Editing a minibinder against DNA-N1-methyladenine dioxygenase

The starting design is a 72-residue minibinder that lays its second helix across a DNA-N1-methyladenine dioxygenase from Gammaproteobacteria, with support from its third helix. Structures and binding outcomes here are all computed, and none is measured.

Target sequence: MEAFINRINLLPYDGQVNNLGIVIDYPSSLFYNLVTELPWQADIVTLFGKTHITTRQIVWMGDSNIDYQYSGHRRQTIPWTDTMFHVKQHVEQQLSALGIDANFNSCLLNYYPSGDDGMGYHDDDEKELGEQPVIASLSLGATRKFVFKHKKTQDKVELYLESGQLIVMHGDTQSFWKHSITKTKTVATGRISLTFRQIYSNNQS

Starting binder: DDDDDDEDLSPEERFFKRFFKTARRALEKRRAYLLRQYYSGEGGSPDEILRRLEEVKEMLEELERAERDYYR

Backbone model:
């Protein structure tokens, strides 16, 4: 039963997304701890040559010496906290049970204080992620709509991501689909997304 | 439809309710995609497309059984 459900690809074609369900025993406690413990800062994005500061806040966490440009700005990771290292290991174990091997060295945490915050359609196809990247997304807090949109056909797959819910994007997903977090006026409380990636260091010494 | 009886459900209950619906839609779209390839002749070997269609049928049947068992 559970193995069948977790193996269903939620994309109709050109990629793979599996929904592993609720994988965190106490997601409200984890949400509260992360909101209060981490050094959140406003995200800075460059669009059409202009720099914007968002109300969405971020923490970029990972192994040492990872350099990565995000939204036109270079970012450095902070070290894994004990809590986040355990979460990373748990996520890796959930993926391993599906036969998906991942050794994540980074996590981008996005805090959306309310439904007024979201993220437009984008993909994670940066060269530092390699081909067919495995990207795990763990949600905490308010339920939010998460939408995949196919780059050519415009076909959509809509998910509602619950607190403690884990999805994995792999295969050709980033090549063919964009994804977004839809803004909404009906959600007044916050959400954290934990996006685990393996960044291949380009320190070709 | 945004916000209805889902707020009265646990996170696990909301997950499965939405999962069965989303999974069924994905499988139905995959079936439609494969049928278009089969009838157009563009999707490669007709025998392979028919095999994939049978797999989708089996997955839809198993999903229906799983949903019945969950709400039993």
């Amino acid at each position: 039963m559970e193995a069948f459900i977790n193996r269903i690809n939620l994309l109709p074609y050109d990629g793979q997304v599996n929904n592993l369900g609720i994988v965190i025993d106490y997601p409200s406690s984890l949400f509260y701890n992360l909101v209060t413990e981490l050094p959140w800062q406003a995200d800075i994005v460059t669009l059409f040559g202009k720099t914007h500061i968002t109300t969405r806040q971020i923490v970029w966490m990972g192994d040492s010496n990872i350099d990565y440009q995000y939204s036109g700005h270079r970012r450095q990771t902070i070290p894994w906290t004990d809590t986040m290292f355990h979460v990373k290991q748990h996520v890796e174990q959930q993926l391993s049970a599906l036969g998906i091997d991942a050794n994540f060295n980074s996590c981008l945490l996005n805090y959306y204080p309310s439904g007024d915050d979201g993220m437009g359609y984008h993909d994670d196809d940066e060269k530092e992620l390699g081909e067919q990247p495995v990207i795990a997304s763990l949600s905490l807090g308010a339920t939010r709509k998460f939408v995949f949109k196919h780059k050519k056909t415009q076909d959509k797959v809509e998910l509602y991501l619950e607190s403690g819910q884990l999805i994995v994007m792999h295969g050709d997903t980033q090549s063919f689909w964009k994804h977004s977090i839809t803004k909404t006026k009906t959600v007044a409380t916050g959400r954290i997304s934990l996006t685990f990636r393996q960044i291949y260091s380009n320190n070709q010494s | 439809d945004d916000d209805d009886d889902d707020e009265d459900l646990s996170p696990e209950e909301r997950f499965f309710k939405r999962f069965f619906k989303t999974a069924r839609r994905a499988l139905e779209k995959r079936r439609a995609y494969l049928l278009r390839q089969y009838y157009s002749g563009e999707g490669g070997s007709p025998d392979e497309i028919l095999r994939r269609l049978e797999e989708v049928k089996e997955m839809l049947e198993e999903l229906e059984r799983a949903e019945r068992d969950y709400y039993r």

On binder helix 2, F16, F19, A23 and A26 cover the target's hydrophobic I5, I8 and L10, while F15 rests on target N19, G21, I22 and Q165. Binder R14 and R18 form salt bridges with target E162, and binder K29 forms one with target D155. Binder R30 hydrogen-bonds to the backbone of target N9, L11 and P12, and binder Y33 meets target Y13. From helix 3, E62, L63 and A66 reach the target's M1 and F4. Every edit below is to the binder.

Trial 1. Q: The claim is that E12K, F15W, K29D and L63A make a better binder than the starting design. Agree or disagree? A: Disagree; predicted binding is far worse. Binder D29 loses lysine's salt bridge to target D155 and hydrogen bond to target K156, and may repel the aspartate. Binder W15 loses target N19 and Q165, A63 scarcely reaches target F4, and K12 has no lasting contact. Binder R14 also leaves target E162. The blame cannot be divided.

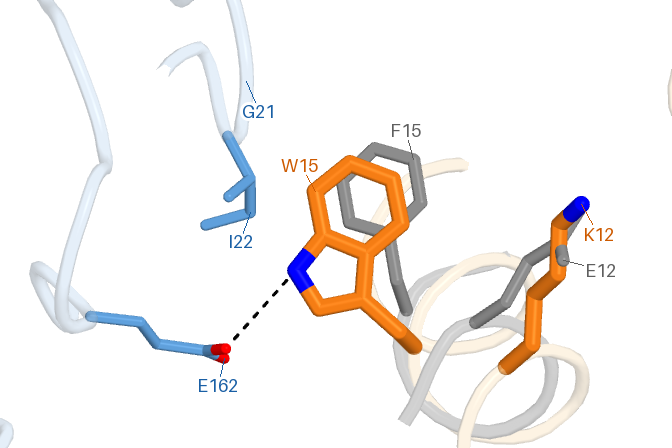
F15W and E12K near target G21, I22 and E162, with the old binder laid onto the new pose, old side chains gray, new ones orange and target residues blue. Each close-up shows one of several predicted models, with close polar atoms joined by dashes; the text follows the consensus of the predictions, so the two can differ.

Trial 2. Q: What is the predicted effect on binding of E12V, F16I, Y33W and L63F? A: Decline. Binder W33 and F63 keep their predecessors' partners, target Y13 and F4, and V12 gives up only a glancing contact. The clearest loss is at binder position 16, where isoleucine may be too short to reach target I5 as phenylalanine does.

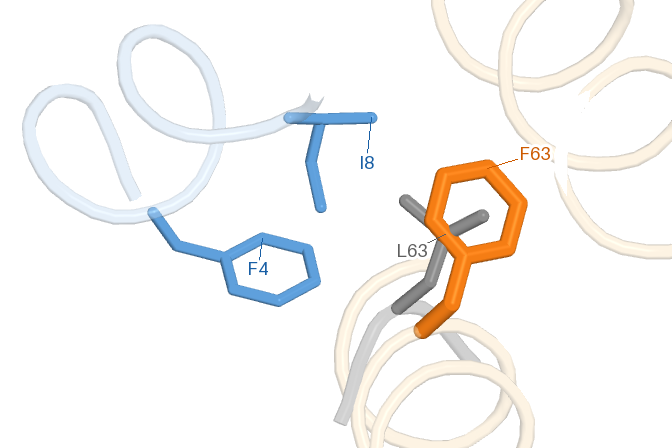
L63F beside target F4 and I8.

Trial 3. Q: Would T22V disrupt binding to the target? A: No, it is predicted to enhance binding. Binder T22, on helix 2, only brushes target L10, V157, E158 and L159, whereas valine settles against L159. Exchanging a hydroxyl for a methyl at nearly constant size probably suits this largely hydrophobic patch. T22V is carried forward.

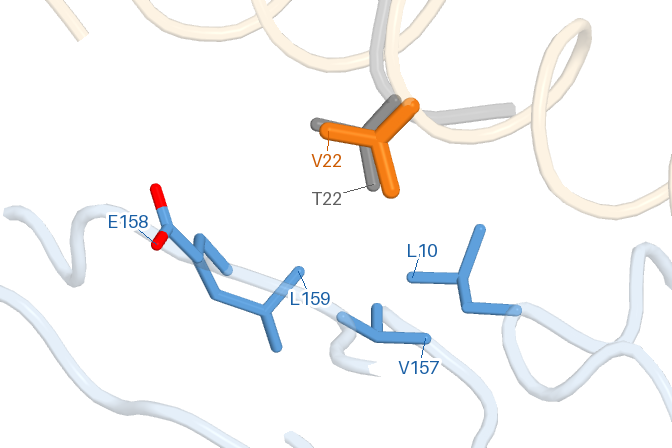
T22V among target L10, V157, E158 and L159.

Trial 4. Q: Does the variant with R14Y and Y70W outperform the best design so far? A: No, it underperforms in predicted binding. Neutral tyrosine at binder position 14 cannot replace arginine's salt bridge to target E162. On helix 3, binder W70 loses the contact that tyrosine makes with target M1. Either loss could matter.

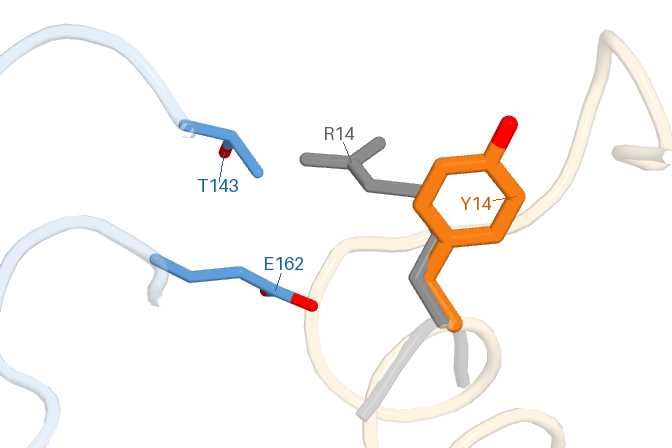
R14Y near target T143 and E162.

Trial 5. Q: Is the variant with R18H and A66V an improvement over the best design so far? A: Yes, a predicted improvement. Binder H18 gives up arginine's salt bridge to target E162, but hydrogen-bonds to the backbone of target E158 and Y160 and lies against L159 and Y160. Binder V66 extends alanine's contact with target F4 to include M1 and I5. Closer fit at either site could explain the gain, and both edits are kept.

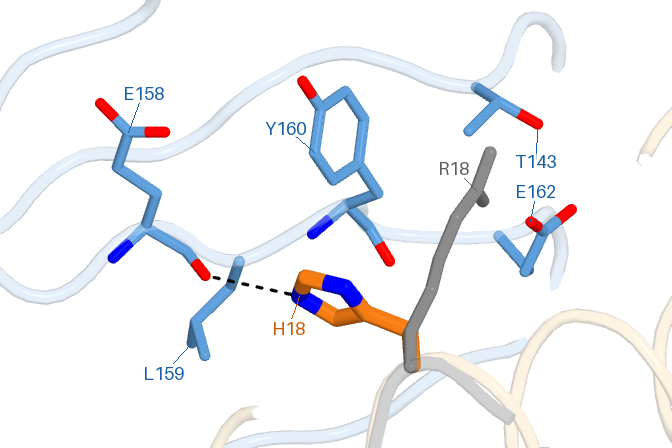
R18H beside target E158, L159, Y160 and E162.

Trial 6. Q: Suppose someone claims that K29H and R30Y beat the best design so far. Agree or disagree? A: Disagree; the modelled binding is much worse. Binder H29 touches target P12 and D155 but loses the salt bridge and the hydrogen bond to target K156. Binder Y30 only grazes target P12, which arginine packs against, and binder V22 leaves target L159. Rigid rings may fit here less well than long, flexible chains.

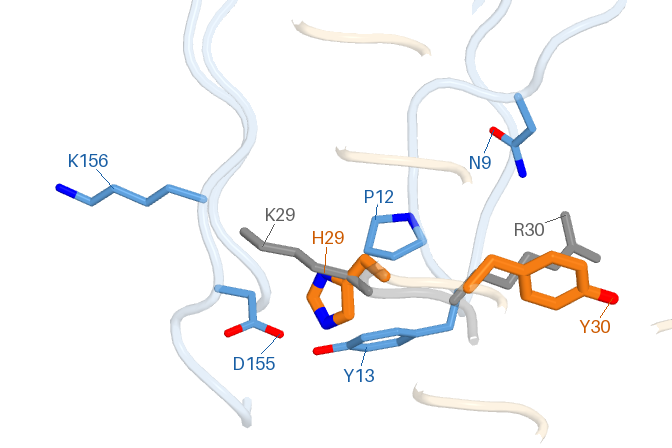
K29H and R30Y near target P12, Y13, D155 and K156.

Trial 7. Q: What verdict describes the predicted binding consequence of E12I, F15L, Y33F and E62D? A: None. Binder L15 trades target N19 for I22 while keeping G21 and Q165. Binder F33 still meets target Y13, D62 still meets target F4, and position 12 stays marginal. Elsewhere, binder R30 gains backbone hydrogen bonds as K29 loses its salt bridge, so changes may offset each other. The edits are not kept.

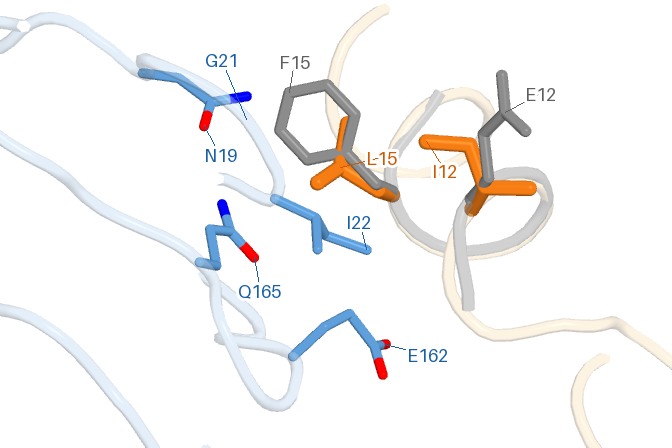
F15L and E12I near target N19, G21, I22 and Q165.

Trial 8. Q: Would F19Y, V22I, M59I and V66D disrupt binding? A: Yes, the predicted disruption is large. Binder Y19 hydrogen-bonds to the backbone of target I5 but loses phenylalanine's contacts with I8, L10 and N19. Binder D66 keeps only target F4, and I22 keeps target L159 but loses L10. Binder I59 does gain packing against target I8. Polar groups at positions 19 and 66 plausibly suit this hydrophobic surface poorly.

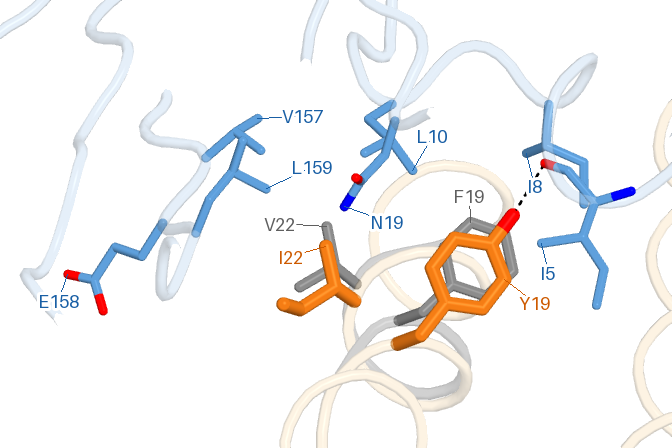
F19Y and V22I among target I5, I8, L10 and L159.

Trial 9. Q: Do F16W and V66L outperform the best design so far? A: No, they are expected to bind less well. Binder W16 adds target M1 to its contact with I5, while binder L66 keeps target M1 and F4 but loses I5. The contacts do not clearly explain the decline, though two enlarged side chains may crowd the same corner.

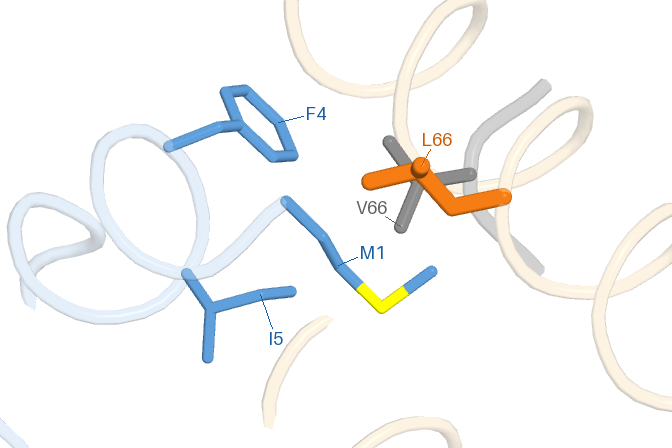
V66L beside target M1, F4 and I5.

Trial 10. Q: Are D1E, E12S, F15L and E62D an improvement? A: No, predicted binding is on par with the best design so far. Binder L15 again exchanges target N19 for I22, and D62 stays on target F4. Binder positions 1 and 12 have little contact before or after. The K29 salt bridge to target D155 again disappears without an overall penalty, suggesting it is dispensable. Nothing is carried forward.

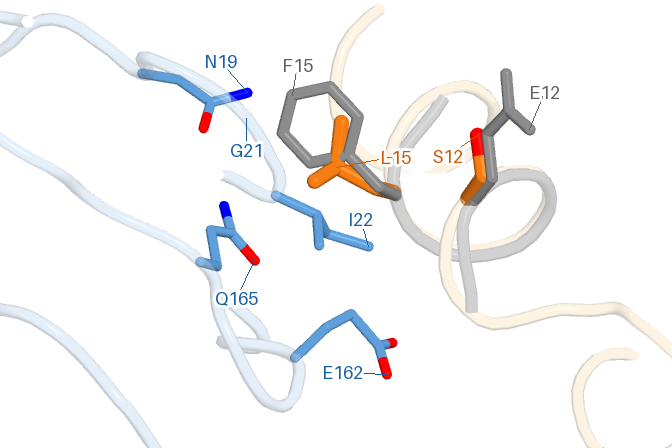
F15L and E12S near target N19, G21, I22 and Q165.

Trial 11. Q: The next claim is that P11E, H18R, V22T and K29A make a better binder. Agree or disagree? A: Disagree; it is predicted to bind far worse. Binder R18 regains target E162 but forfeits histidine's backbone hydrogen bonds, and binder R14 loses its own bridge to E162. Binder T22 loosens from target L10 and L159, A29 retains only target P12, and position 11 remains peripheral. Undoing two earlier edits probably contributes.

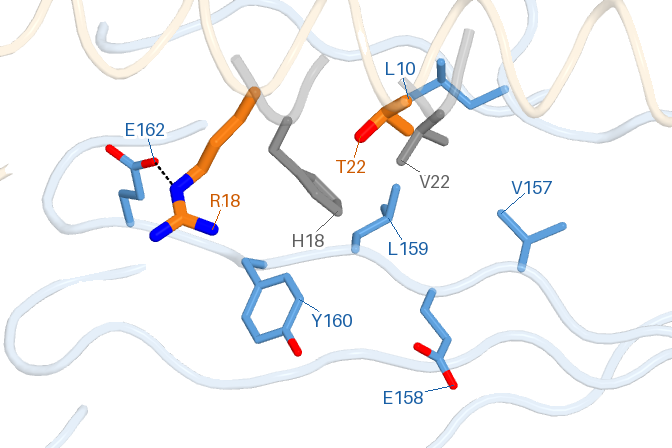
H18R and V22T near target L10, L159, Y160 and E162.

Trial 12. Q: What change in binding is predicted for Y39E and D47E? A: None. Binder position 39, on helix 2, and position 47, on helix 3, make no sustained contact with the target before or after, which likely explains the indifference. Neither edit is kept.

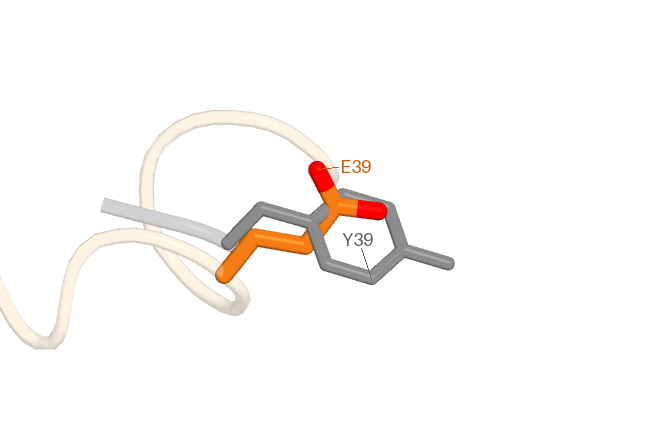
Y39E, with no target residue close enough to be drawn.

Trial 13. Q: Would A23L disrupt binding? A: Yes, and severely, according to the prediction. Binder A23 touches target I8, and leucine adds I5. Yet binder R14 loses its salt bridge to target E162, and binder F15 shifts from target N19 to E162. Since this is the only edit, the bulkier side chain probably displaces the helix. A new local contact can come at a cost elsewhere.

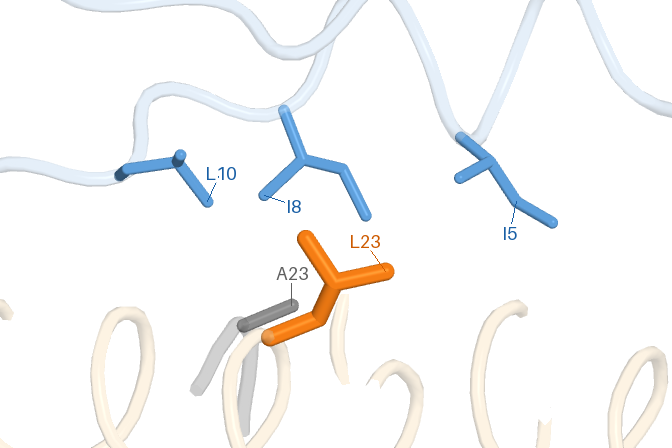
A23L against target I5, I8 and L10.

Trial 14. Q: Does the variant with E12D and A26L outperform the best design so far? A: No, its predicted binding falls far short. No reliable bound arrangement emerges, so the new contacts are unknown. Binder E12 only skims target I22, whereas binder A26 sits directly on target L10. Crowding by leucine is the likelier cause, though it is not tested alone.

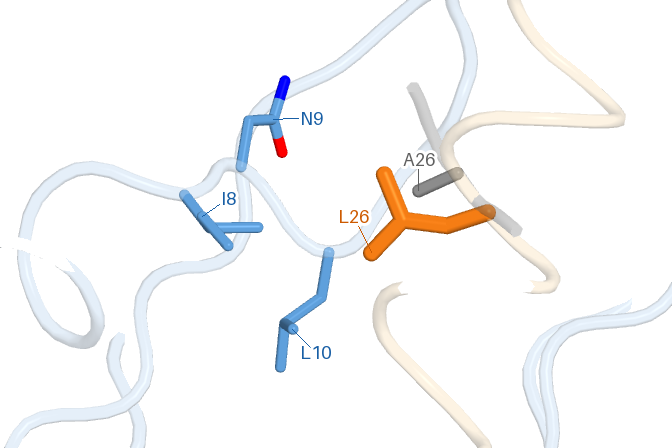
A26L near target I8, N9 and L10.

Trial 15. Q: Are F19Y, A26V, E62H and V66K an improvement? A: No, they are a predicted step backward. Binder V26 reaches beyond target L10 to L11, P12 and V157, and H62 stays on target F4. Binder K66 gains a salt bridge to target E2 but loses M1 and I5, while Y19 again keeps only target I5. The new contacts apparently fail to repay the lost hydrophobic packing.

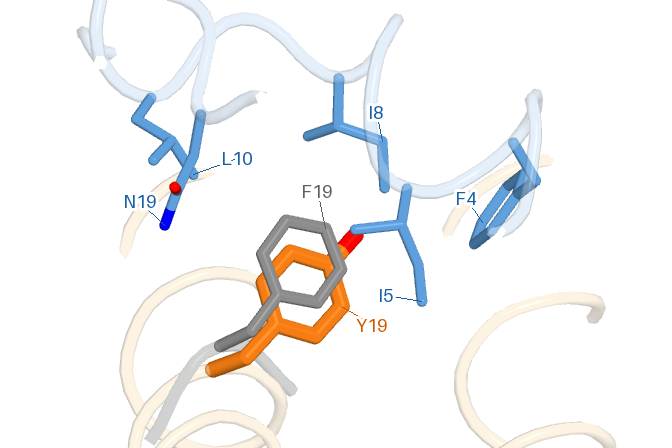
F19Y among target F4, I5, I8, L10 and N19.

Trial 16. Q: Someone claims that H18K and E62I improve on the best design so far. Agree or disagree? A: Disagree; computed binding is worse. Binder K18 still touches target Y160 but loses L159 and both backbone hydrogen bonds. Binder I62 meets target F4 just as glutamate does. This points toward histidine fitting the target strand better than a long basic chain, although the edits are not separated.

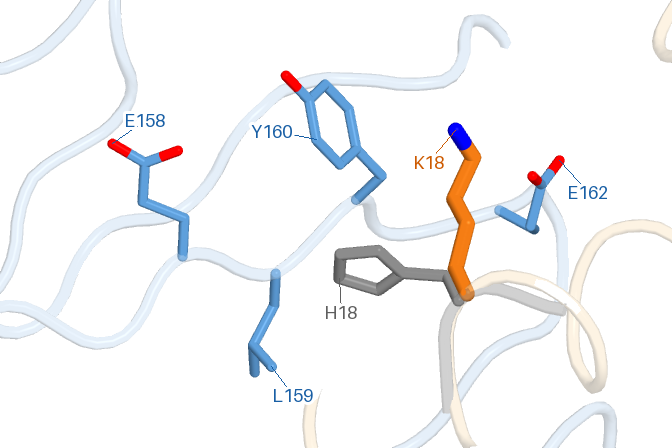
H18K beside target E158, L159, Y160 and E162.

Trial 17. Q: What verdict sums up the predicted binding effect of A26T, K29M, I49L and M59L? A: Improvement. Binder T26 keeps alanine's packing on target L10 and adds a hydrogen bond to its backbone. Binder M29 lies along target P12 and D155 without lysine's salt bridge or hydrogen bond, while binder R30 gains bonds to the backbone of target N9 and L11. Binder position 49 stays off the interface and 59 at its fringe. All four edits are kept, and they share the credit.

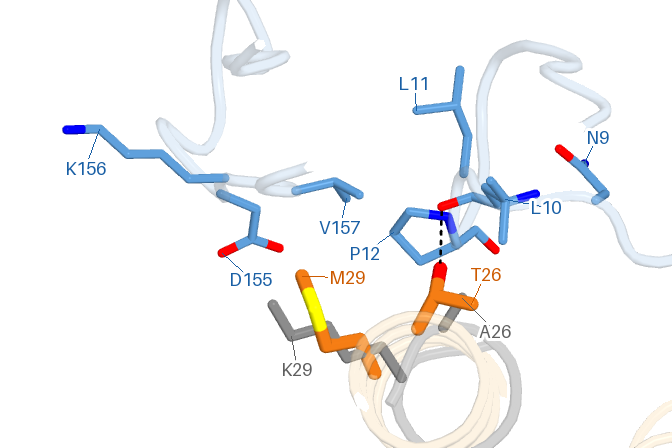
K29M and A26T near target L10, P12, D155 and K156.

That design is the best overall, with a confidently modelled interface and far better predicted binding than the start. It carries R18H, T22V, A26T, K29M, I49L, M59L and A66V.

Final binder: DDDDDDEDLSPEERFFKHFFKVARRTLEMRRAYLLRQYYSGEGGSPDELLRRLEEVKELLEELERVERDYYR

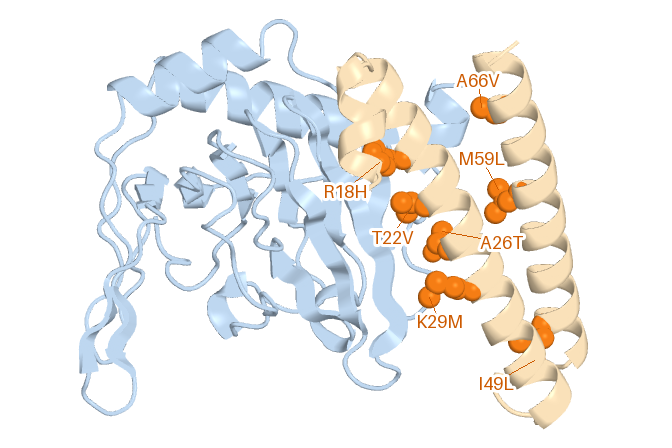
The whole final complex, with the target pale blue, the binder pale orange and side chains that differ from the start as orange spheres.

What does this target want? The predictions favor closely fitted hydrophobic side chains over its M1, F4, I5, I8 and L10: binder F16, F19, L63, V66 and Y70. They also favor binder V22 against target L159, the only gain traced to a single edit.

Around that core, they favor binder R14 paired with target E162, H18 against target Y160, and R30 bonding to the target's N9 to P12 backbone. The hydrogen bonds from binder H18 are not evident in the final model, so they may not be essential. Threonine at binder position 26 and methionine at 29 do well together. Phenylalanine or leucine serves at 15, and tyrosine or phenylalanine at 33.

The predictions argue most directly against bulk at binder position 23. On the weaker evidence of combined edits, they also disfavor leucine at 26, tyrosine at 19, charge or extra size at 66, and aspartate, histidine or alanine at 29.